Interviewer: How does an antibody grip a surface where acidic and basic side chains lie among glycines and exposed backbone? That is the problem at this site on bacterial LL-diaminopimelate aminotransferase.

The target sequence is: MRATIDYYLENARIIREGLEGAGYKVFGGVNAPYIWLKTPGAMKSWDFFDQLMREAHVVGTPGAGFGAHGEGYFRLTAFATRENTEKAIERIKAGM

The starting antibody Fv is: VH: EVQLQQSGAELVKPGASVKLSCKASGYTFTDSHIHWVKQRPGRGLEWIGRIYVKRGYTKYNLKFKSKATLTVDKPSSTAYMQLSSLTSEDSAVYYCARELVGTENGLDYWGQGTTLTVSS VL: QAVVTQESALTTSPGETVTLTCRSSTGAVTTNYYPNWVQEKPRHLFTGLIGGTSNRYPGVPARFSGSLIGNKAALTITGAQTEDEAIYFCALWDNLIPVFGGGTKLTVL

Backbone model:
Amino acid sequence: MRATIDYYLENARIIREGLEGAGYKVFGGVNAPYIWLKTPGAMKSWDFFDQLMREAHVVGTPGAGFGAHGEGYFRLTAFATRENTEKAIERIKAGM
Amino acid sequence: EVQLQQSGAELVKPGASVKLSCKASGYTFTDSHIHWVKQRPGRGLEWIGRIYVKRGYTKYNLKFKSKATLTVDKPSSTAYMQLSSLTSEDSAVYYCARELVGTENGLDYWGQGTTLTVSS
Amino acid sequence: QAVVTQESALTTSPGETVTLTCRSSTGAVTTNYYPNWVQEKPRHLFTGLIGGTSNRYPGVPARFSGSLIGNKAALTITGAQTEDEAIYFCALWDNLIPVFGGGTKLTVL
């Protein structure tokens, strides 16, 4: 149980640092395997969803899916394998 | 006290390369991006690029991608920008500026600027 | 690609309140643009004032405030002083890249 949580929290660190390095403003992912970011500029959270899936093959939760107050935010999870997590971050950095 | 101390003025010939430095102090260097900005009279401010200090990841303005190379030396808390194949268009004042990671803050501390003169 | 627009020049007097604005060509300015205000004084002296729309940096006088007004980012100087005569740049983050406005020359007479 604890070893599984530590695995996902390390995935969260990899995601957080990759997104930070790409210039995103990120929140969370320290004590839980959920990473939040603000979508850039005028981009709506569902448009960001489409962009992220097409360009980096990453699926997350647009903030608008949590109600209107969530617009402008996007959530990623750290539940993938380490290998898939690292591949996803490499794709995100490559789209930089 | 947070400070970004830049290297001194440079006078160089066309075709040469130059490496400008920006020494950070008063905070944890790896908690930041270091941005580089070009200013020419009447031309405003042009963003050149940034480097994420913790991992060395860079992002460049496309205009400067073949001109500028950004690096850091973590032990000395120093960021560098190398400019290659210099022309008179590269004569400008160059600034480094800090952006703290994990905040919504922008460019809070700026270096004093380094004047580069490319003379033929 | 975003174009960031500021007033080219404004004039005020000591004690007056003045507001500088910062518009983006890509849409109404929200906190997701991370509006950032920087002051340039003579001899290339750059000082950060405001980040993240309204967060005043340490040591910046309380007369400087940041906000969003009518689809624009705004810098307000409440009770302008003669030393506030400077060029003020805004930066807005567009696609993770800071884009600078052309700067507003503020004259305090």
């Amino acid at each position: 149980m604890r070893a599984t949580i530590d695995y996902y929290l390390e995935n969260a660190r990899i995601i957080r640092e990759g997104l930070e390095g790409a210039g995103y403003k990120v929140f969370g992912g320290v004590n839980a395997p959920y990473i939040w970011l603000k979508t850039p500029g005028a981009m709506k959270s569902w448009d960001f969803f489409d962009q992220l899936m097409r360009e980096a093959h990453v699926v997350g939760t647009p903030g608008a899916g949590f109600g209107a107050h969530g617009e402008g935010y996007f959530r990623l999870t750290a539940f993938a394998t380490r290998e898939n997590t690292e591949k996803a971050i490499e794709r995100i950095k490559a789209g930089m | 006290e947070v400070q970004l101390q830049q290297s001194g003025a440079e006078l160089v010939k066309p075709g040469a390369s130059v490496k400008l430095s920006c020494k950070a102090s008063g905070y944890t260097f790896t908690d930041s991006h270091i941005h580089w900005v070009k200013q020419r009279p009447g031309r405003g401010l042009e963003w050149i690029g940034r480097i994420y200090v913790k991992r060395g990841y860079t992002k460049y303005n496309l205009k400067f991608k073949s001109k500028a190379t950004l690096t850091v030396d973590k032990p000395s808390s120093t960021a560098y920008m190398q400019l290659s194949s210099l022309t008179s268009e590269d004569s400008a004042v160059y600034y480094c500026a800090r952006e703290l990671v994990g905040t919504e803050n922008g460019l809070d501390y700026w270096g004093q600027g380094t004047t580069l003169t490319v003379s033929s | 690609q975003a174009v960031v627009t500021q007033e080219s020049a404004l004039t005020t007097s000591p004690g007056e309140t003045v507001t500088l604005t910062c518009r983006s060509s890509t849409g109404a300015v929200t906190t997701n643009y991370y509006p950032n205000w920087v002051q340039e004084k003579p001899r290339h002296l750059f000082t950060g004032l405001i980040g993240g729309t309204s967060n005043r940096y340490p040591g910046v006088p309380a007369r400087f405030s940041g906000s969003l007004i009518g689809n624009k980012a705004a810098l307000t100087i409440t009770g302008a002083q003669t030393e506030d005569e400077a060029i003020y740049f805004c930066a807005l983050w567009d696609n993770l890249i800071p884009v600078f406005g052309g700067g507003t020359k503020l004259t305090v007479l």

Designer: It has to reconcile charge, shape and hydrogen bonding. Every structure here, and every gain, loss or tie, is computed rather than measured. Numbering is sequential along each chain, and antibody residues are marked VH or VL. Each round is compared with the template, the best design so far.

Interviewer: What does VH Tyr57Phe, in CDR-H2, do?

Designer: It ranks about the same, so the template keeps tyrosine. Either ring rests against target Gly21 and Lys93, although with phenylalanine VH Lys59 no longer packs against target Met96. The hydroxyl appears to add little.

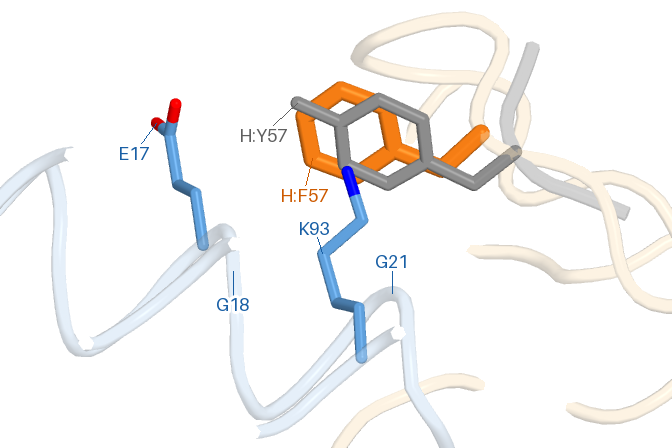
VH Tyr57Phe, with the old side chain in gray, the new one in orange, and target Glu17, Gly18, Gly21 and Lys93 in blue. Throughout, dashed lines are the polar contacts of just the one model drawn; the description keeps to bonds found in a majority of the models.

Interviewer: And VL Thr30Ser, in CDR-L1?

Designer: Predicted affinity holds level, and threonine stays. Both residues only graze target Gly41, so the methyl group probably has little to do. Elsewhere, VH Lys59 loses its packing and hydrogen bond with target Met96 at no evident cost.

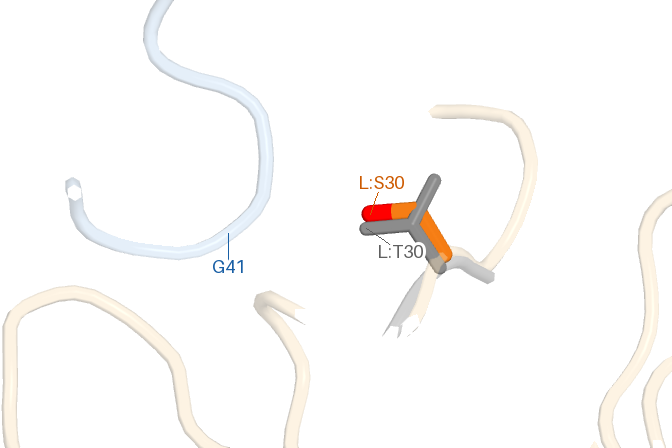
VL Thr30Ser beside target Gly41.

Interviewer: What about VH Thr103Tyr, in CDR-H3?

Designer: It is predicted to leave binding much as it is, and is not adopted. Threonine just brushes target Lys25, whereas tyrosine lies against target Phe27, Lys38 and Tyr73 and hydrogen-bonds to Tyr73. However, VH Glu104 and VL Asn32 stop packing against target Lys38, as does VH His33 against target Gly21. Gains and losses may cancel.

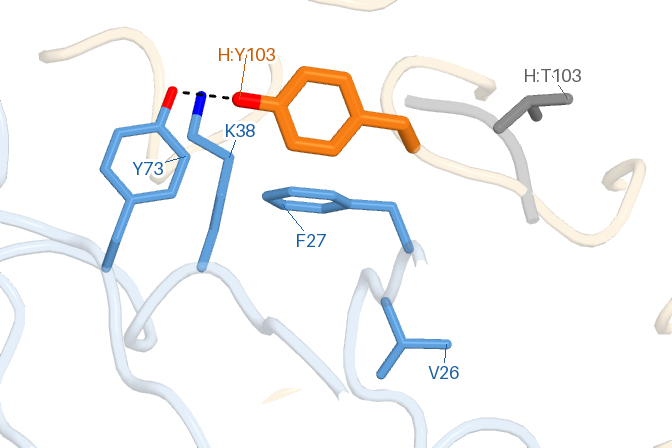
VH Thr103Tyr with target Val26, Phe27, Lys38 and Tyr73.

Interviewer: How does VH Tyr52Val fare in CDR-H2?

Designer: It ranks far worse and is dropped. Tyrosine covers Glu20 and Gly21 on a target helix and hydrogen-bonds to Glu20. The variant cannot be placed reliably, so its contacts are unknown. Glycine leaves room for a flat ring to approach a helix closely, and valine presumably lacks both the reach and the hydrogen-bonding group to substitute.

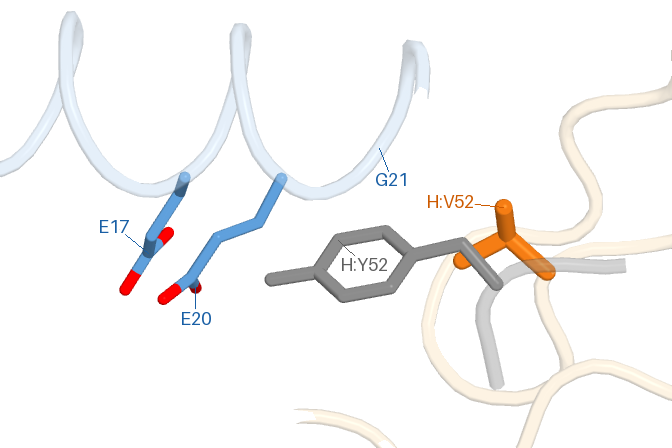
VH Tyr52Val with target Glu17, Glu20 and Gly21.

Interviewer: What happens with VH Val101Lys, in CDR-H3?

Designer: Predicted affinity is essentially unchanged, so the template stands. Lysine keeps valine's contact with target Glu20 and adds salt bridges to Glu17 and Glu20. VH Tyr52 gains a hydrogen bond to target Glu17 but loses its packing against Glu20, and VL Asn32 loses its packing against target Lys38. Exposed salt bridges often barely repay the cost of shedding water, which may apply here.

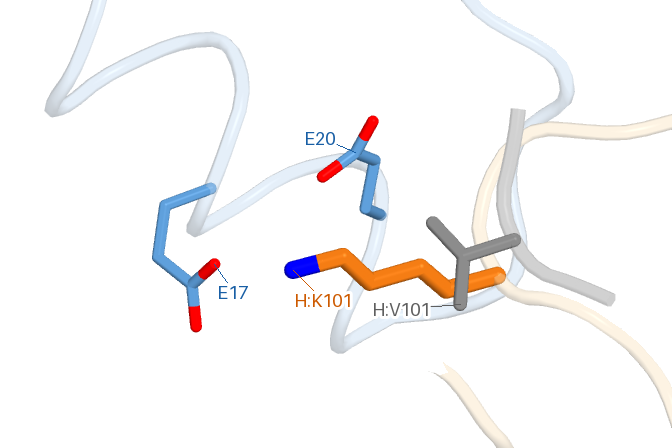
VH Val101Lys with target Glu17 and Glu20.

Interviewer: And VH Val101Ile, at the same position?

Designer: This mutation is predicted to strengthen binding, and it enters the template. Isoleucine leans on target Glu20 as valine does, while packing is lost between VH Lys59 and target Met96 and between VH Glu104 and target Lys38. Those contacts don't explain the gain. Perhaps a larger branched hydrocarbon fits the glutamate's methylenes more snugly, without lysine's charge to desolvate.

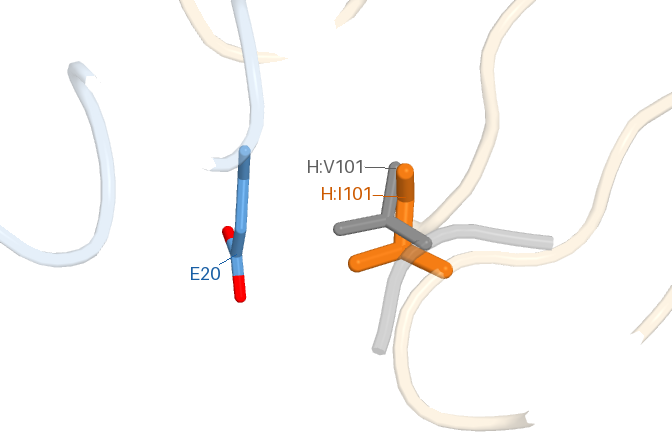
VH Val101Ile beside target Glu20.

Interviewer: Further along CDR-H3, what does VH Glu104Gly do?

Designer: It ranks level with the new template, and glutamate remains. The salt bridge to target Lys38 disappears, and glycine only skims target Lys25. VL Asn32 picks up a hydrogen bond to target Lys38, which may compensate.

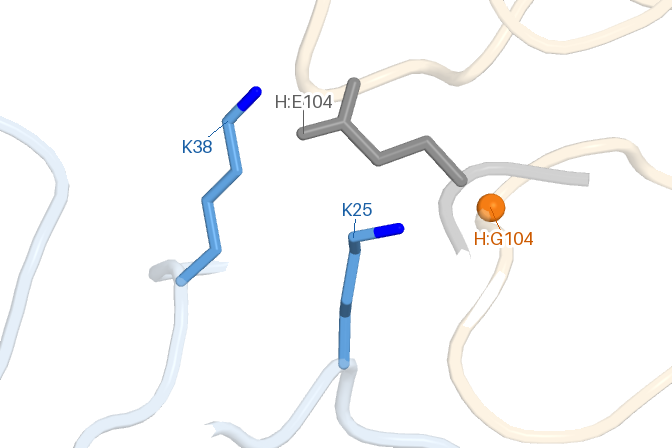
VH Glu104Gly with target Lys25 and Lys38.

Interviewer: Back in CDR-H2, what about VH Tyr52His?

Designer: Predicted affinity falls sharply, so tyrosine is retained. In this template it spans target Glu17, Glu20 and Gly21 and hydrogen-bonds to Glu20, whereas histidine reaches only Gly21. VH His33 also loses its packing against that glycine, though VH Arg50 gains a bond to its backbone. Taken with valine, this suggests the site needs tyrosine's length, its hydroxyl or both.

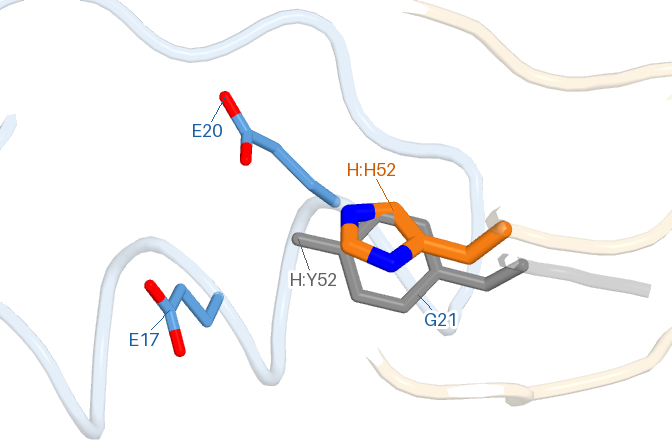
VH Tyr52His with target Glu17, Glu20 and Gly21.

Interviewer: How does the round with VL Leu96Tyr, in CDR-L3, turn out?

Designer: The mutation is predicted to destabilize the complex and is left out. Tyrosine preserves leucine's contacts with target Gly23, Tyr24 and Pro40 and adds a hydrogen bond to the backbone of target Lys38. The contacts give no reason for the loss, though the rigid, bulkier ring may be harder to accommodate.

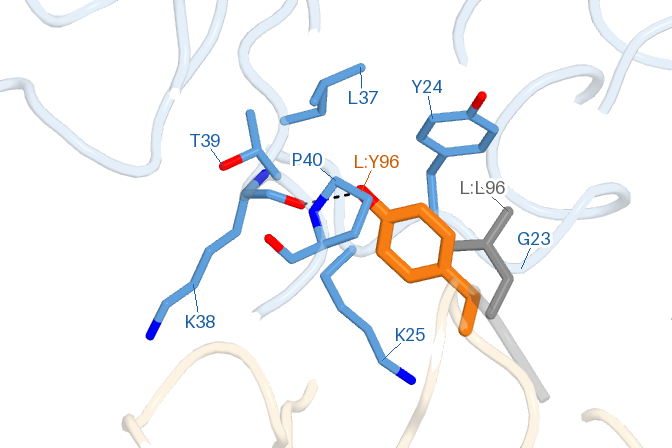
VL Leu96Tyr with target residues including Gly23, Tyr24, Lys38 and Pro40.

Interviewer: What about VH Glu104Lys, in CDR-H3?

Designer: It is predicted to weaken binding greatly, and the template is unchanged. Glutamate pairs with target Lys38, while the lysine variant has no dependable modelled arrangement. Since glycine is tolerated, losing the salt bridge is unlikely to be the whole cause. Repulsion from target Lys25 and Lys38 is more plausible.

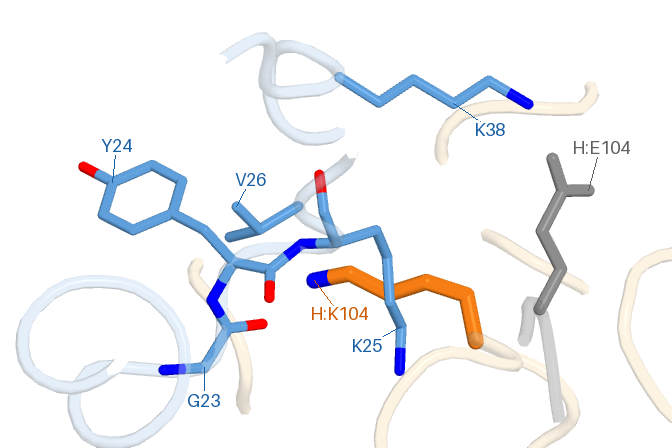
VH Glu104Lys laid onto the template's pose, with target residues including Lys25 and Lys38.

Interviewer: And VH Arg50Lys, in CDR-H2?

Designer: That ranks worse, so arginine stays. Arginine hydrogen-bonds to the backbone of target Ala22. Lysine makes only glancing contact with target Gly21, Ala22 and Gly23, although VL Leu96 now touches that alanine. The charge is the same, so arginine's reach and hydrogen-bonding geometry probably matter.

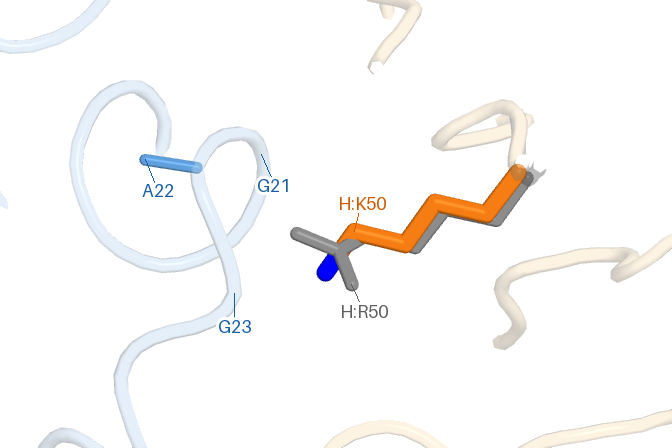
VH Arg50Lys with target Gly21, Ala22 and Gly23.

Interviewer: What does VL Trp93Thr do in CDR-L3?

Designer: Predicted affinity rises, and the mutation joins VH Ile101 in the template. Neither residue touches the target consistently in this comparison, so the effect looks indirect. VH Tyr57 gains a hydrogen bond to target Lys93 and the backbone of VH Asn105 gains one to target Lys25, while VL Leu96 loses contact with target Gly23. Removing the bulky indole may let the loops settle differently.

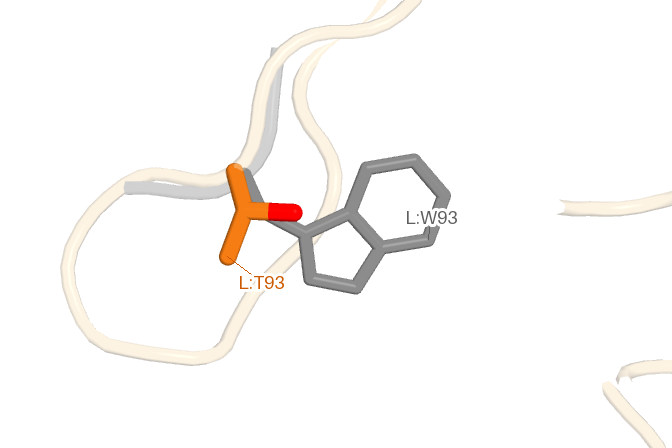
VL Trp93Thr, with no target residue close enough to be drawn.

Interviewer: How does VH Tyr57Phe behave on this template?

Designer: It again ranks about the same and is not carried forward. The ring still meets target Gly21 and Lys93, but the hydrogen bond to Lys93 goes, while VL Tyr34 gains one to the backbone of target Lys38. The hydroxyl seems dispensable even when it has a partner.

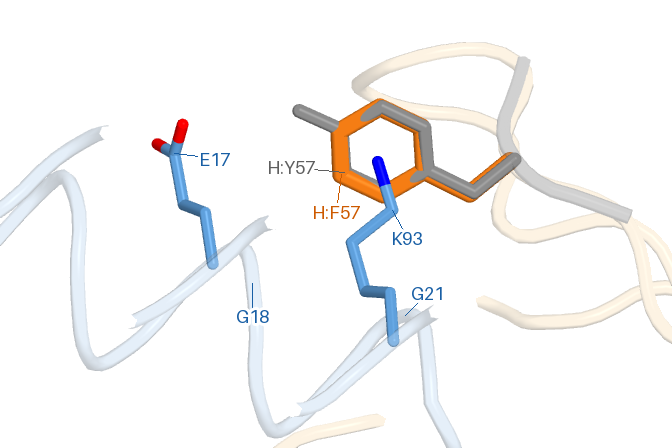
VH Tyr57Phe with target Glu17, Gly18, Gly21 and Lys93.

Interviewer: What about VH Asn105Ser, in CDR-H3?

Designer: It is predicted to stabilize the complex and becomes part of the template. Serine keeps the backbone hydrogen bond to target Lys25 and adds one through its side chain. VH Thr103 now packs against target Lys25 and Phe27, and VH Lys54 forms a salt bridge with target Glu17. In exchange, the backbone of VH Thr103 loses its bond to target Lys25, and target Lys38 loses its salt bridge with VH Glu104 and its hydrogen bond with VL Thr31. The short hydroxyl side chain may seat the loop better against the target strand.

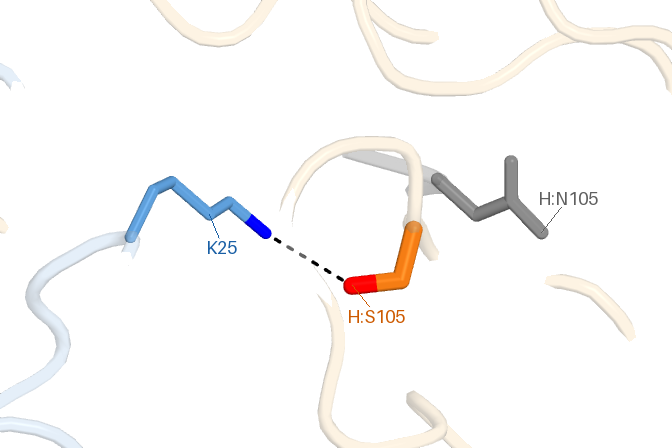
VH Asn105Ser beside target Lys25.

Interviewer: And VH Arg55Lys, in CDR-H2?

Designer: Predicted affinity hardly moves, and arginine is kept. Either residue puts a positive charge near target Arg13, so any repulsion presumably persists.

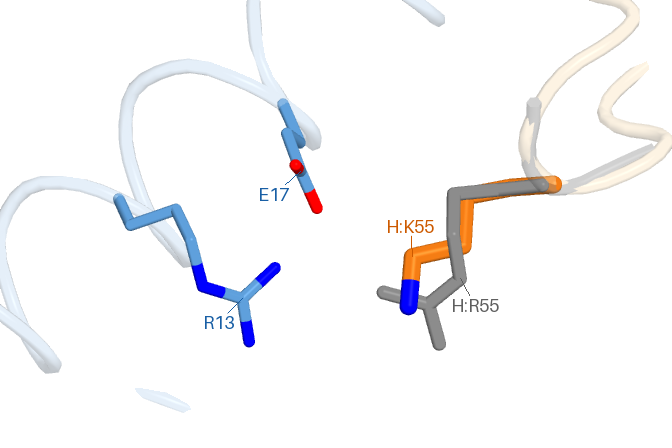
VH Arg55Lys with target Arg13 and Glu17.

Interviewer: Which design ranks best overall?

Designer: The one carrying VH Val101Ile/Asn105Ser and VL Trp93Thr. It ranks far better than the start, and its interface is predicted with confidence. In that model, VL Thr93 also rests against target Pro40.

Its sequence is: VH: EVQLQQSGAELVKPGASVKLSCKASGYTFTDSHIHWVKQRPGRGLEWIGRIYVKRGYTKYNLKFKSKATLTVDKPSSTAYMQLSSLTSEDSAVYYCARELIGTESGLDYWGQGTTLTVSS VL: QAVVTQESALTTSPGETVTLTCRSSTGAVTTNYYPNWVQEKPRHLFTGLIGGTSNRYPGVPARFSGSLIGNKAALTITGAQTEDEAIYFCALTDNLIPVFGGGTKLTVL

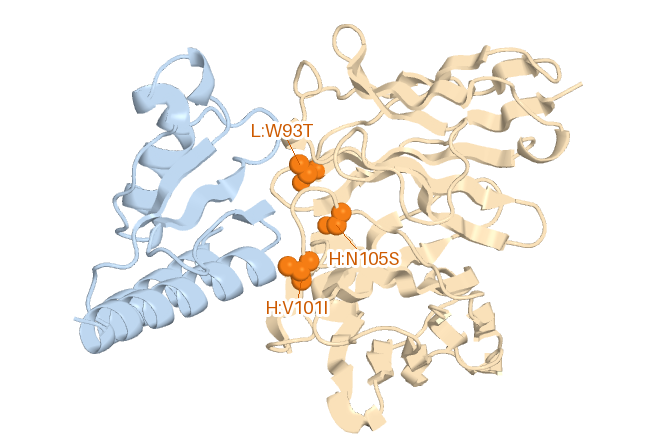
The whole final complex, with the target in pale blue, the binder in pale orange and the side chains that differ from the start as orange spheres.

Interviewer: So what does this target want from a binder?

Designer: Along the target helix from Glu17 to Ala22, the predictions favor tyrosine at VH 52, arginine at VH 50 to reach the backbone, and isoleucine at VH 101. Either tyrosine or phenylalanine serves at VH 57. At target Lys25, which also pairs with VH Glu99, they favor a small hydrogen-bonding serine at VH 105.

Near target Pro40, they prefer modest bulk, with threonine over tryptophan at VL 93 and leucine over tyrosine at VL 96. VL Asn32, Tyr33 and Tyr34 hold the target stretch from Lys38 to Ala42 in the model, though no mutation tests them.

The changes to avoid are shrinking VH Tyr52, shortening VH Arg50 and placing a positive charge at VH 104. Extra salt bridges or hydrogen bonds do not by themselves raise predicted affinity, and they seem to help only when the side chain also fits its surroundings.